The surface we're looking at is mostly beta sheet. Its strands offer backbone groups for hydrogen bonding and a spread of small and hydrophobic side chains, with loops and helices around the rim. It belongs to our target, a Zn-ribbon domain-containing OB-fold protein, and the partner covering it is a 73-residue minibinder. The structures are models, and every effect on binding is an estimate that no experiment has tested.

Here is the target: MFTRDAFVGWLQEKKLMGARCGKCGQVYLPPRPYCPSCRSSEMEWHELSGRGEVAAFTAVHVAPTFMEKQGFGRGKPYATAVVRLQEGPGISARLVGVDAARPEEIKVGTQVEVDFLEVEAEGGKQVDLAFRPAT

And here is the starting binder: VDLLAEFRDVPFGNAYDGLSIAASYFLREAKRDEAFEALVRLARENGFDYSRRELRRILRNAERNPFRYRPRQ

In silico complex, binder last:
Amino acid sequence: MFTRDAFVGWLQEKKLMGARCGKCGQVYLPPRPYCPSCRSSEMEWHELSGRGEVAAFTAVHVAPTFMEKQGFGRGKPYATAVVRLQEGPGISARLVGVDAARPEEIKVGTQVEVDFLEVEAEGGKQVDLAFRPAT
Amino acid sequence: VDLLAEFRDVPFGNAYDGLSIAASYFLREAKRDEAFEALVRLARENGFDYSRRELRRILRNAERNPFRYRPRQ
Repeated sequence: MFTRDAFVGWLQEKKLMGARCGKCGQVYLPPRPYCPSCRSSEMEWHELSGRGEVAAFTAVHVAPTFMEKQGFGRGKPYATAVVRLQEGPGISARLVGVDAARPEEIKVGTQVEVDFLEVEAEGGKQVDLAFRPAT
Repeated sequence: VDLLAEFRDVPFGNAYDGLSIAASYFLREAKRDEAFEALVRLARENGFDYSRRELRRILRNAERNPFRYRPRQ
């Protein structure tokens, strides 16, 4: 099943999963049960490389409660970005390994790779999706 | 201009983070009222249950956040 719940489930296994058309080979994120390009229903889960570049970013200064519990907000901003994956799709996620308090030092086009963050959440640990500058 | 087109193929790893960056994007491309309604529609299309009051707060906060993107032509 190609749903957001399944996609989030794969994230808990530290896998960034899209849907690949078995007929034309096109890769989609969000995952889709049918290929928008060739209309095939031959879709399969496909693990994405997790590599891409920053297409947009912001530094969030007013953090929601769950981020405040991680120490953000009140002069400790965090970064979030839209990442264009090398396979073509975009995705929004937290951007780590940068100084969100110095946003002038963060560039659109920065090469990034996925970083699956283990965080404490209600009911135990969970995995949040992030990206970090690639070395 | 179809503001949501920029985000229909950009899924959310995290709802709040994605809505925050989308709000910043919409505010650069449209007047505040139009940007707000686009944010509400984007949240509903993704199944996020933020209230309109919460989304207005996200939009207001996004006005103050640093934001960079590829400029529109």

The binder's first strand lays V10 and P11 against target I91. Its second helix sets I21 on the sheet around target F57 and T80. Further along, binder residues 65 to 69 run beside target residues 56 to 61. Each design is made from the best design so far and compared with it, and only swaps that improve on it are carried forward.

## F48Y and F67Y

What F48Y and F67Y together do to predicted binding is weaken it. Binder position 48, in a loop, loses its faint touch on target R4. In the second strand, Y67 settles against target A56, which the phenylalanine only brushed. Binder P11 also loses a hydrogen bond to target S92. We can't tell which new hydroxyl is responsible.

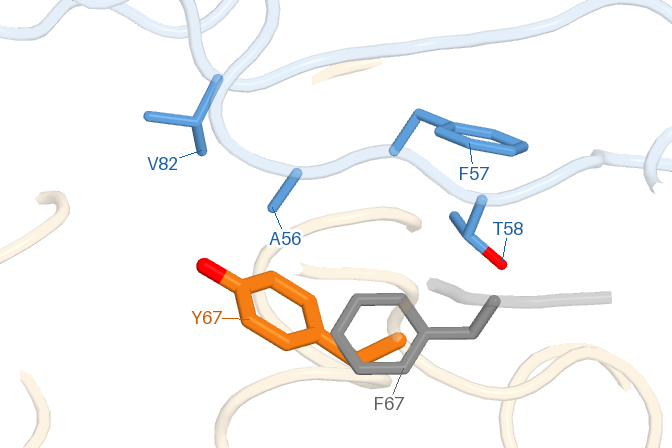
F67Y is shown with the old side chain gray, the new one orange, and target A56, F57, T58 and V82 blue. These views use one predicted model apiece and draw its polar contacts as dashes; only those that persist from model to model count as bonds in the text.

## N65T

According to the prediction, N65T makes the binder worse at holding the target. This loop asparagine rests on target A59 and hydrogen-bonds to the backbone of target H61. Threonine bonds to target T58 instead, and binder N61 comes away from target V62. The shorter, branched side chain may seat the loop differently.

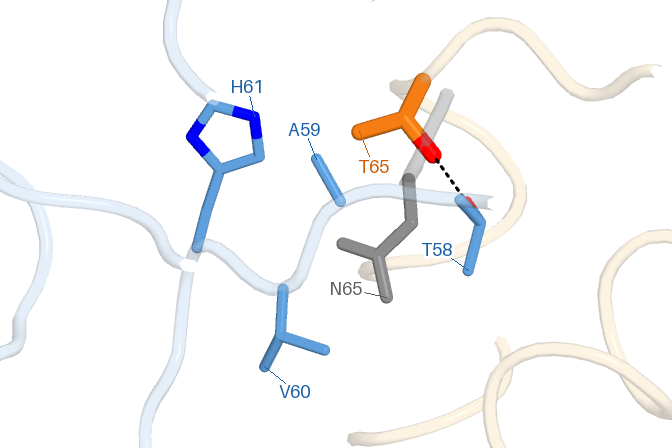
N65T appears beside target T58, A59, V60 and H61.

## N61R

Modelled binding to the target under N61R is preserved. From the binder's fourth helix, either side chain leans on target V62, so the added charge seems to offer nothing against this nonpolar neighbour. We keep the asparagine.

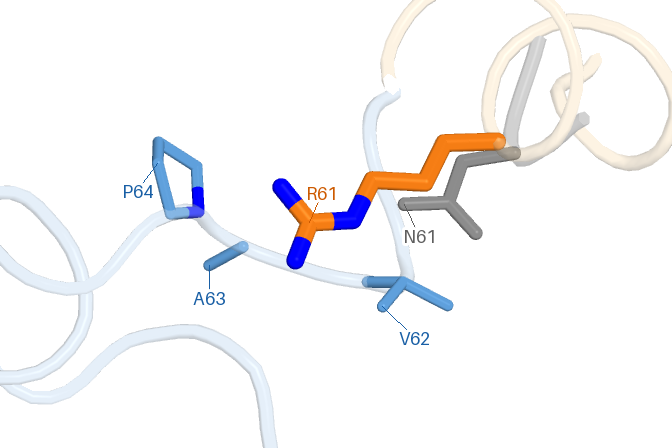
N61R is shown with target V62, A63 and P64.

## N65D

Let's talk about N65D. It's predicted to hurt binding to the target. Aspartate hydrogen-bonds to target H61 but loses the bond to its backbone, plausibly because it lacks asparagine's amide donor. Binder positions 65 and 66 both stop packing against target A59.

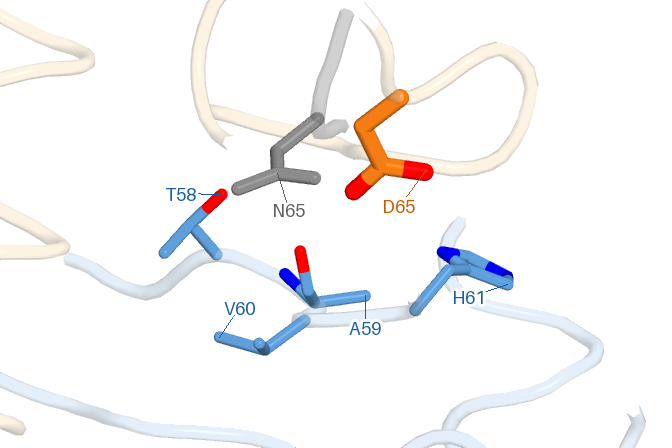
N65D sits alongside target residues T58 to H61.

## F67S

What F67S does to computed binding is weaken it. The phenylalanine only grazes target A56, F57 and T58. Serine tucks against that threonine, while binder N65 and P66 lose their packing on target A59. Perhaps hydrophobic bulk helps position this strand even when it makes little direct contact.

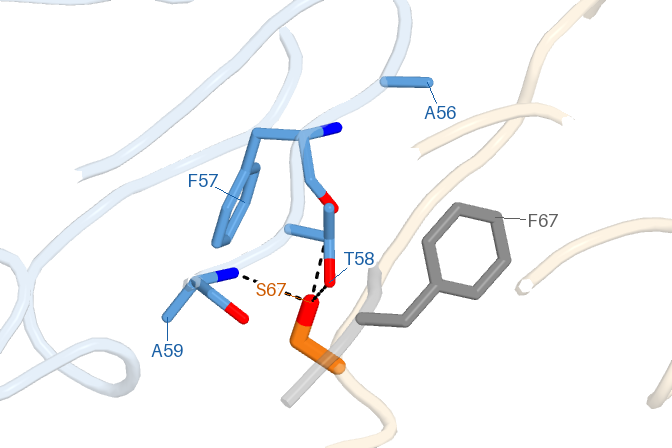
F67S is drawn with target A56, F57, T58 and A59.

## F67E

According to the prediction, F67E makes the binder far worse at holding the target. No reliable bound arrangement emerges, so we have no new contacts to read. One possible reason is the cost of stripping water from a charge beside a largely nonpolar patch.

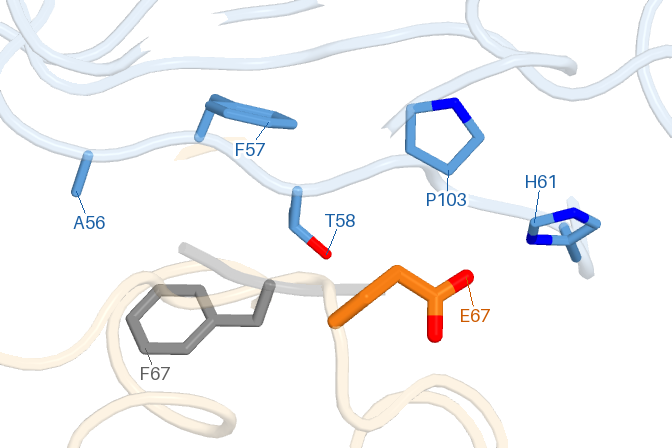
The F67E variant is laid onto the earlier design's pose, near target A56, F57 and T58.

## F67I

Binding under F67I is expected to stay about level. Isoleucine packs against target A56. Binder P66 loses the same contacts as it did with serine, while new ones appear elsewhere, including binder P11 against target G90. Taken together, the variants suggest that position 67 prefers a nonpolar side chain. The starting binder remains the best design so far.

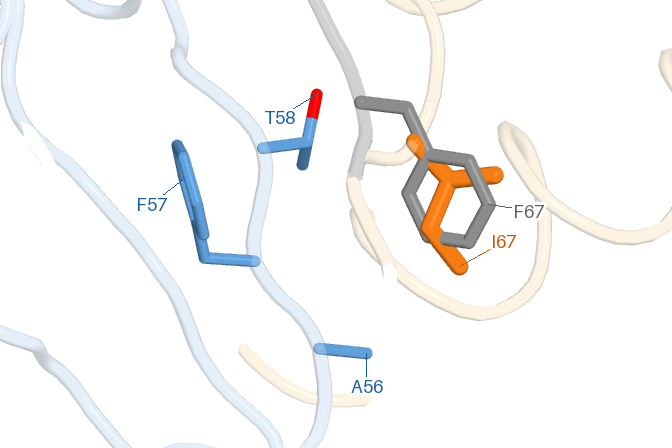
F67I appears with target A56, F57 and T58.

## R68I

Let's talk about R68I. In the model, it hurts binding. This second-strand arginine lies against target F57 and pairs with it backbone to backbone. Isoleucine keeps neither interaction, and binder P66 loses contacts with target T58, A59 and P103. Arginine's long side chain may help hold the strands together by reaching along the aromatic ring.

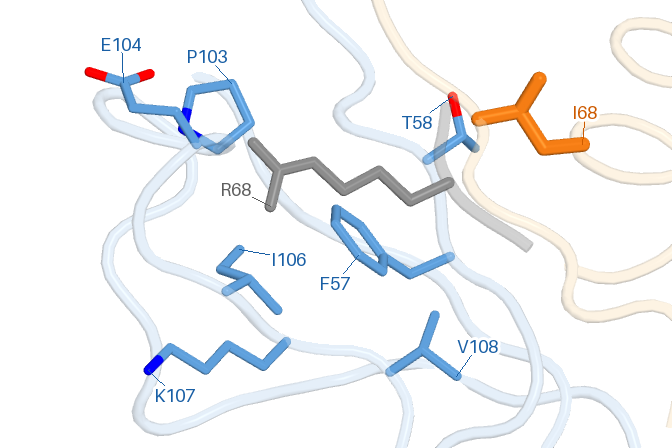
R68I is shown among target residues including F57, T58, P103 and V108.

## V10Y

What V10Y does to predicted binding is leave it much as it is. In the first strand, valine touches target V82 and I91, and tyrosine keeps only the former. Binder P11 loses its hydrogen bonds to target S92, while binder E6 gains a salt bridge to target R84, which may compensate.

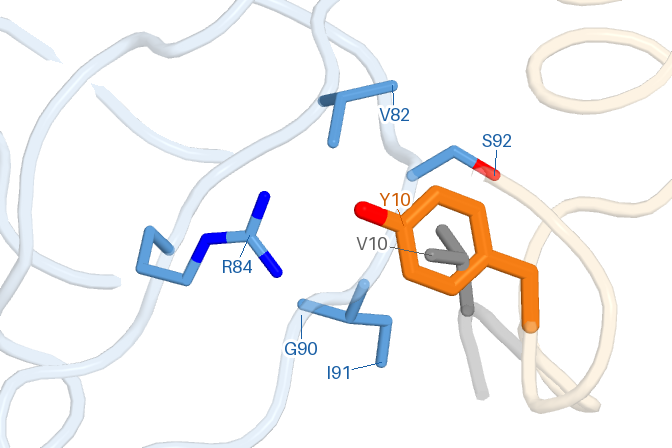
V10Y is drawn beside target V82, R84, I91 and S92.

## V10L

According to the prediction, V10L makes the binder no better or worse at holding the target. Leucine stays on target V82 and trades target I91 for G90. The position appears tolerant of larger side chains without rewarding them, so valine stays.

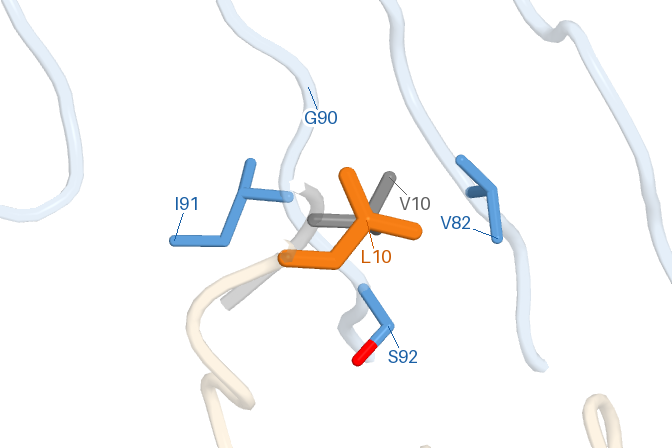
V10L appears with target V82, G90, I91 and S92.

## I21L and P66Y

Computed binding to the target under I21L and P66Y is improved. Leucine covers much of the same sheet as isoleucine, though it lets go of target A56 and V82. In the loop, tyrosine keeps proline's backbone hydrogen bonds and its contact with target P103, but shifts its other packing from target A59 and H61 to F57 and E104. An aromatic ring may suit that phenylalanine and proline surface, although neither swap is tested alone. Both go forward in the new best design so far.

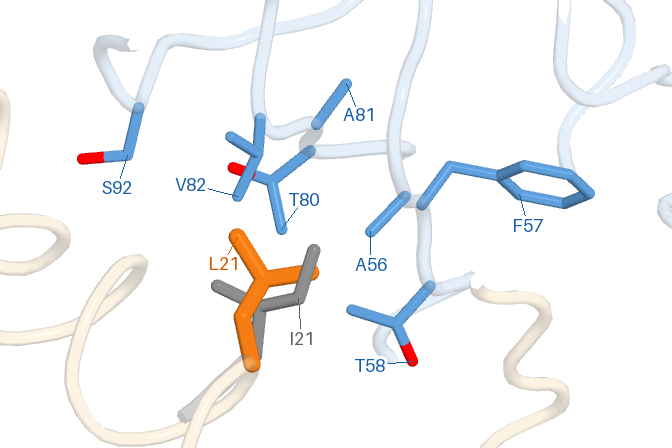
I21L is shown against target A56, F57, T58, T80, A81 and V82.

## F7N and D17A

Let's talk about F7N with D17A. The pair is predicted to hurt binding. In the binder's first helix, position 7 loses a glancing contact with target V82. In the second, A17 touches target T80 and A93 but can't make aspartate's hydrogen bond to target Y78. Losing that bond could matter, and so could losing the phenylalanine's bulk.

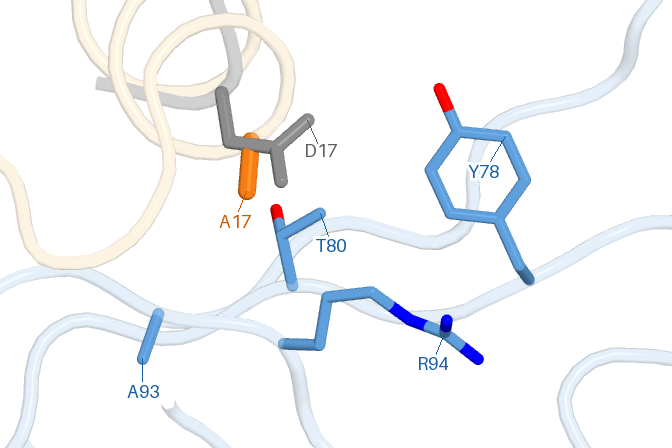
D17A is drawn with target Y78, T80, A93 and R94.

## Y66L and R70V

What Y66L and R70V do to modelled binding is weaken it sharply. Leucine gives up tyrosine's packing on target F57, P103 and E104, along with its backbone hydrogen bonds, and merely skims target A59. Binder V70 still touches target V108 but loses arginine's backbone pairing with target A55. The second strand seems to loosen at both ends, and we can't divide the blame.

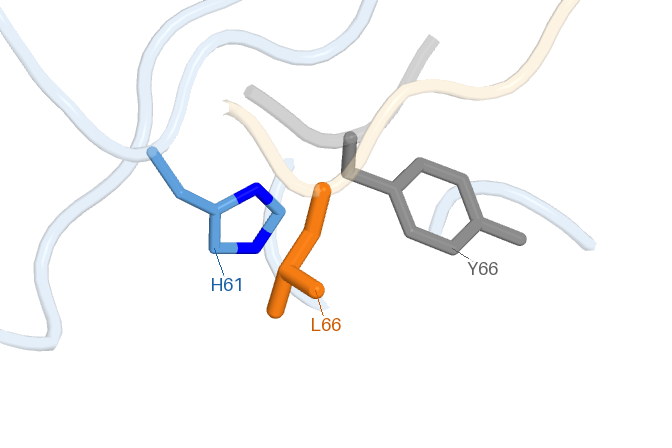
Y66L appears near target H61, with the old binder laid onto the new pose.

## G13V

According to the prediction, G13V makes the binder far better at holding the target. In the best design so far, this glycine just beyond the first strand has only slight contact with the target. Valine nestles against target I91, S92, A93 and L129 and makes a backbone hydrogen bond with that serine. Binder V10, F12 and L21 gain packing too. The likely explanation is that valine fills a hydrophobic space and steadies a flexible backbone. We carry it forward.

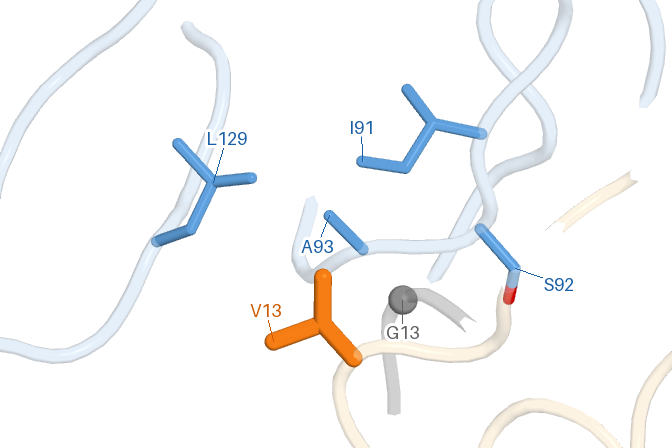
G13V is shown with target I91, S92, A93 and L129.

## N14S

Predicted binding under N14S is essentially unchanged. This loop asparagine hardly reaches target S92, and serine makes no lasting contact. There is apparently little to lose here, and we keep the asparagine.

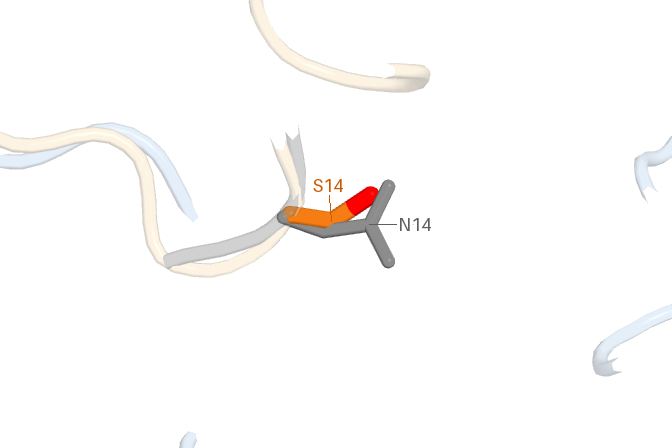
N14S is shown with no target residue close enough to draw.

## S24R

Let's talk about S24R. It isn't expected to change binding appreciably. From the second helix, both side chains only graze target T58. Binder R70 gains a hydrogen bond to target V108, while binder N65 loses its bond to the backbone of target H61, so that bond alone may not explain the earlier results at position 65. Serine stays.

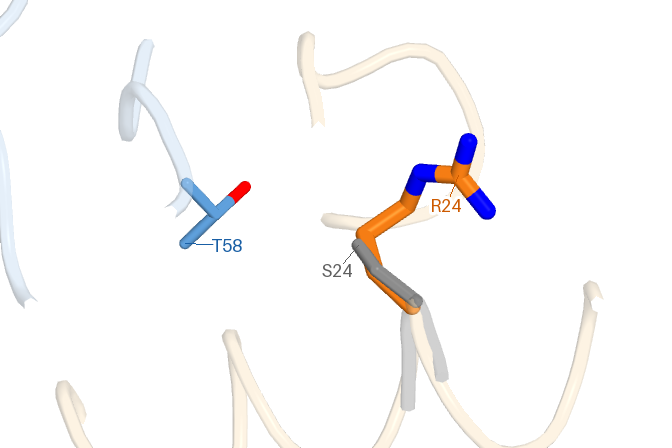
S24R is drawn next to target T58.

## P11I

What P11I does to predicted binding is strengthen it. Isoleucine keeps proline's contacts with target L29, P30 and I91 and also reaches target F7. Unlike proline, it has a backbone NH to donate, and it now pairs with target G90 as well as S92. Binder D9 also pairs with target G90 and moves its salt bridge from target R32 to R84. Binder V13 gives up some packing, but the fuller strand pairing and added hydrophobic contact plausibly outweigh that. We keep this swap.

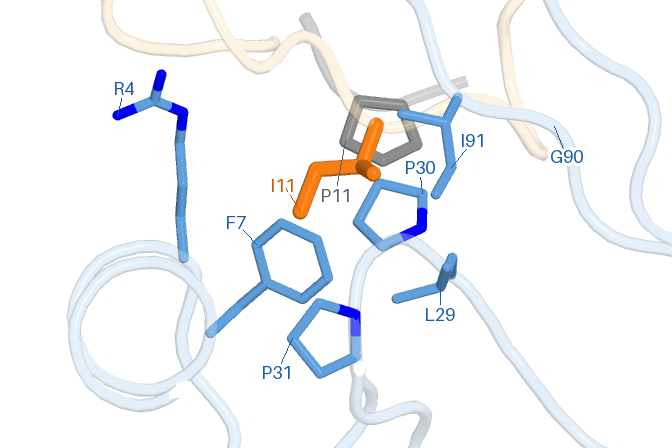
P11I is shown among target residues including F7, L29, P30, G90 and I91.

## What this target wants

The best design overall carries P11I, G13V, I21L and P66Y. It is predicted to bind far better than the start, and its interface is modelled with confidence.

Here is its sequence: VDLLAEFRDVIFVNAYDGLSLAASYFLREAKRDEAFEALVRLARENGFDYSRRELRRILRNAERNYFRYRPRQ

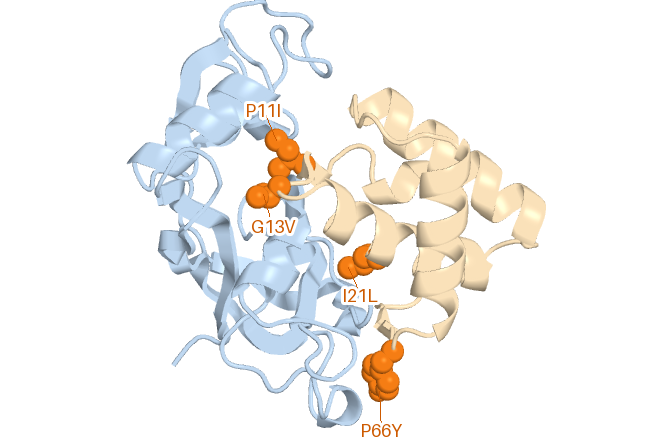
The whole complex is shown with the target pale blue, the binder pale orange, and the side chains changed by P11I, G13V, I21L and P66Y as orange spheres.

The predictions favor a binder that pairs its backbone with two stretches of the target and packs hydrophobic side chains beside them. Along target G90 to S92, that means isoleucine at binder position 11 and valine at 13, while position 10 accepts valine, leucine or tyrosine.

Along target A55 to H61, they favor asparagine at binder position 65, tyrosine at 66, a nonpolar residue at 67, and arginine at 68 and 70. On the face of the sheet, the preferred binder has leucine at 21 for packing and aspartate at 17 to hydrogen-bond with target Y78. Remember that the evidence for positions 17, 21, 66 and 70 comes only from paired swaps.

The substitutions at binder positions 14, 24 and 61 bring no predicted gain. The ones to avoid, going by the models, are threonine or aspartate at 65, isoleucine at 68, leucine at 66 together with valine at 70, and a polar residue at 67, especially glutamate.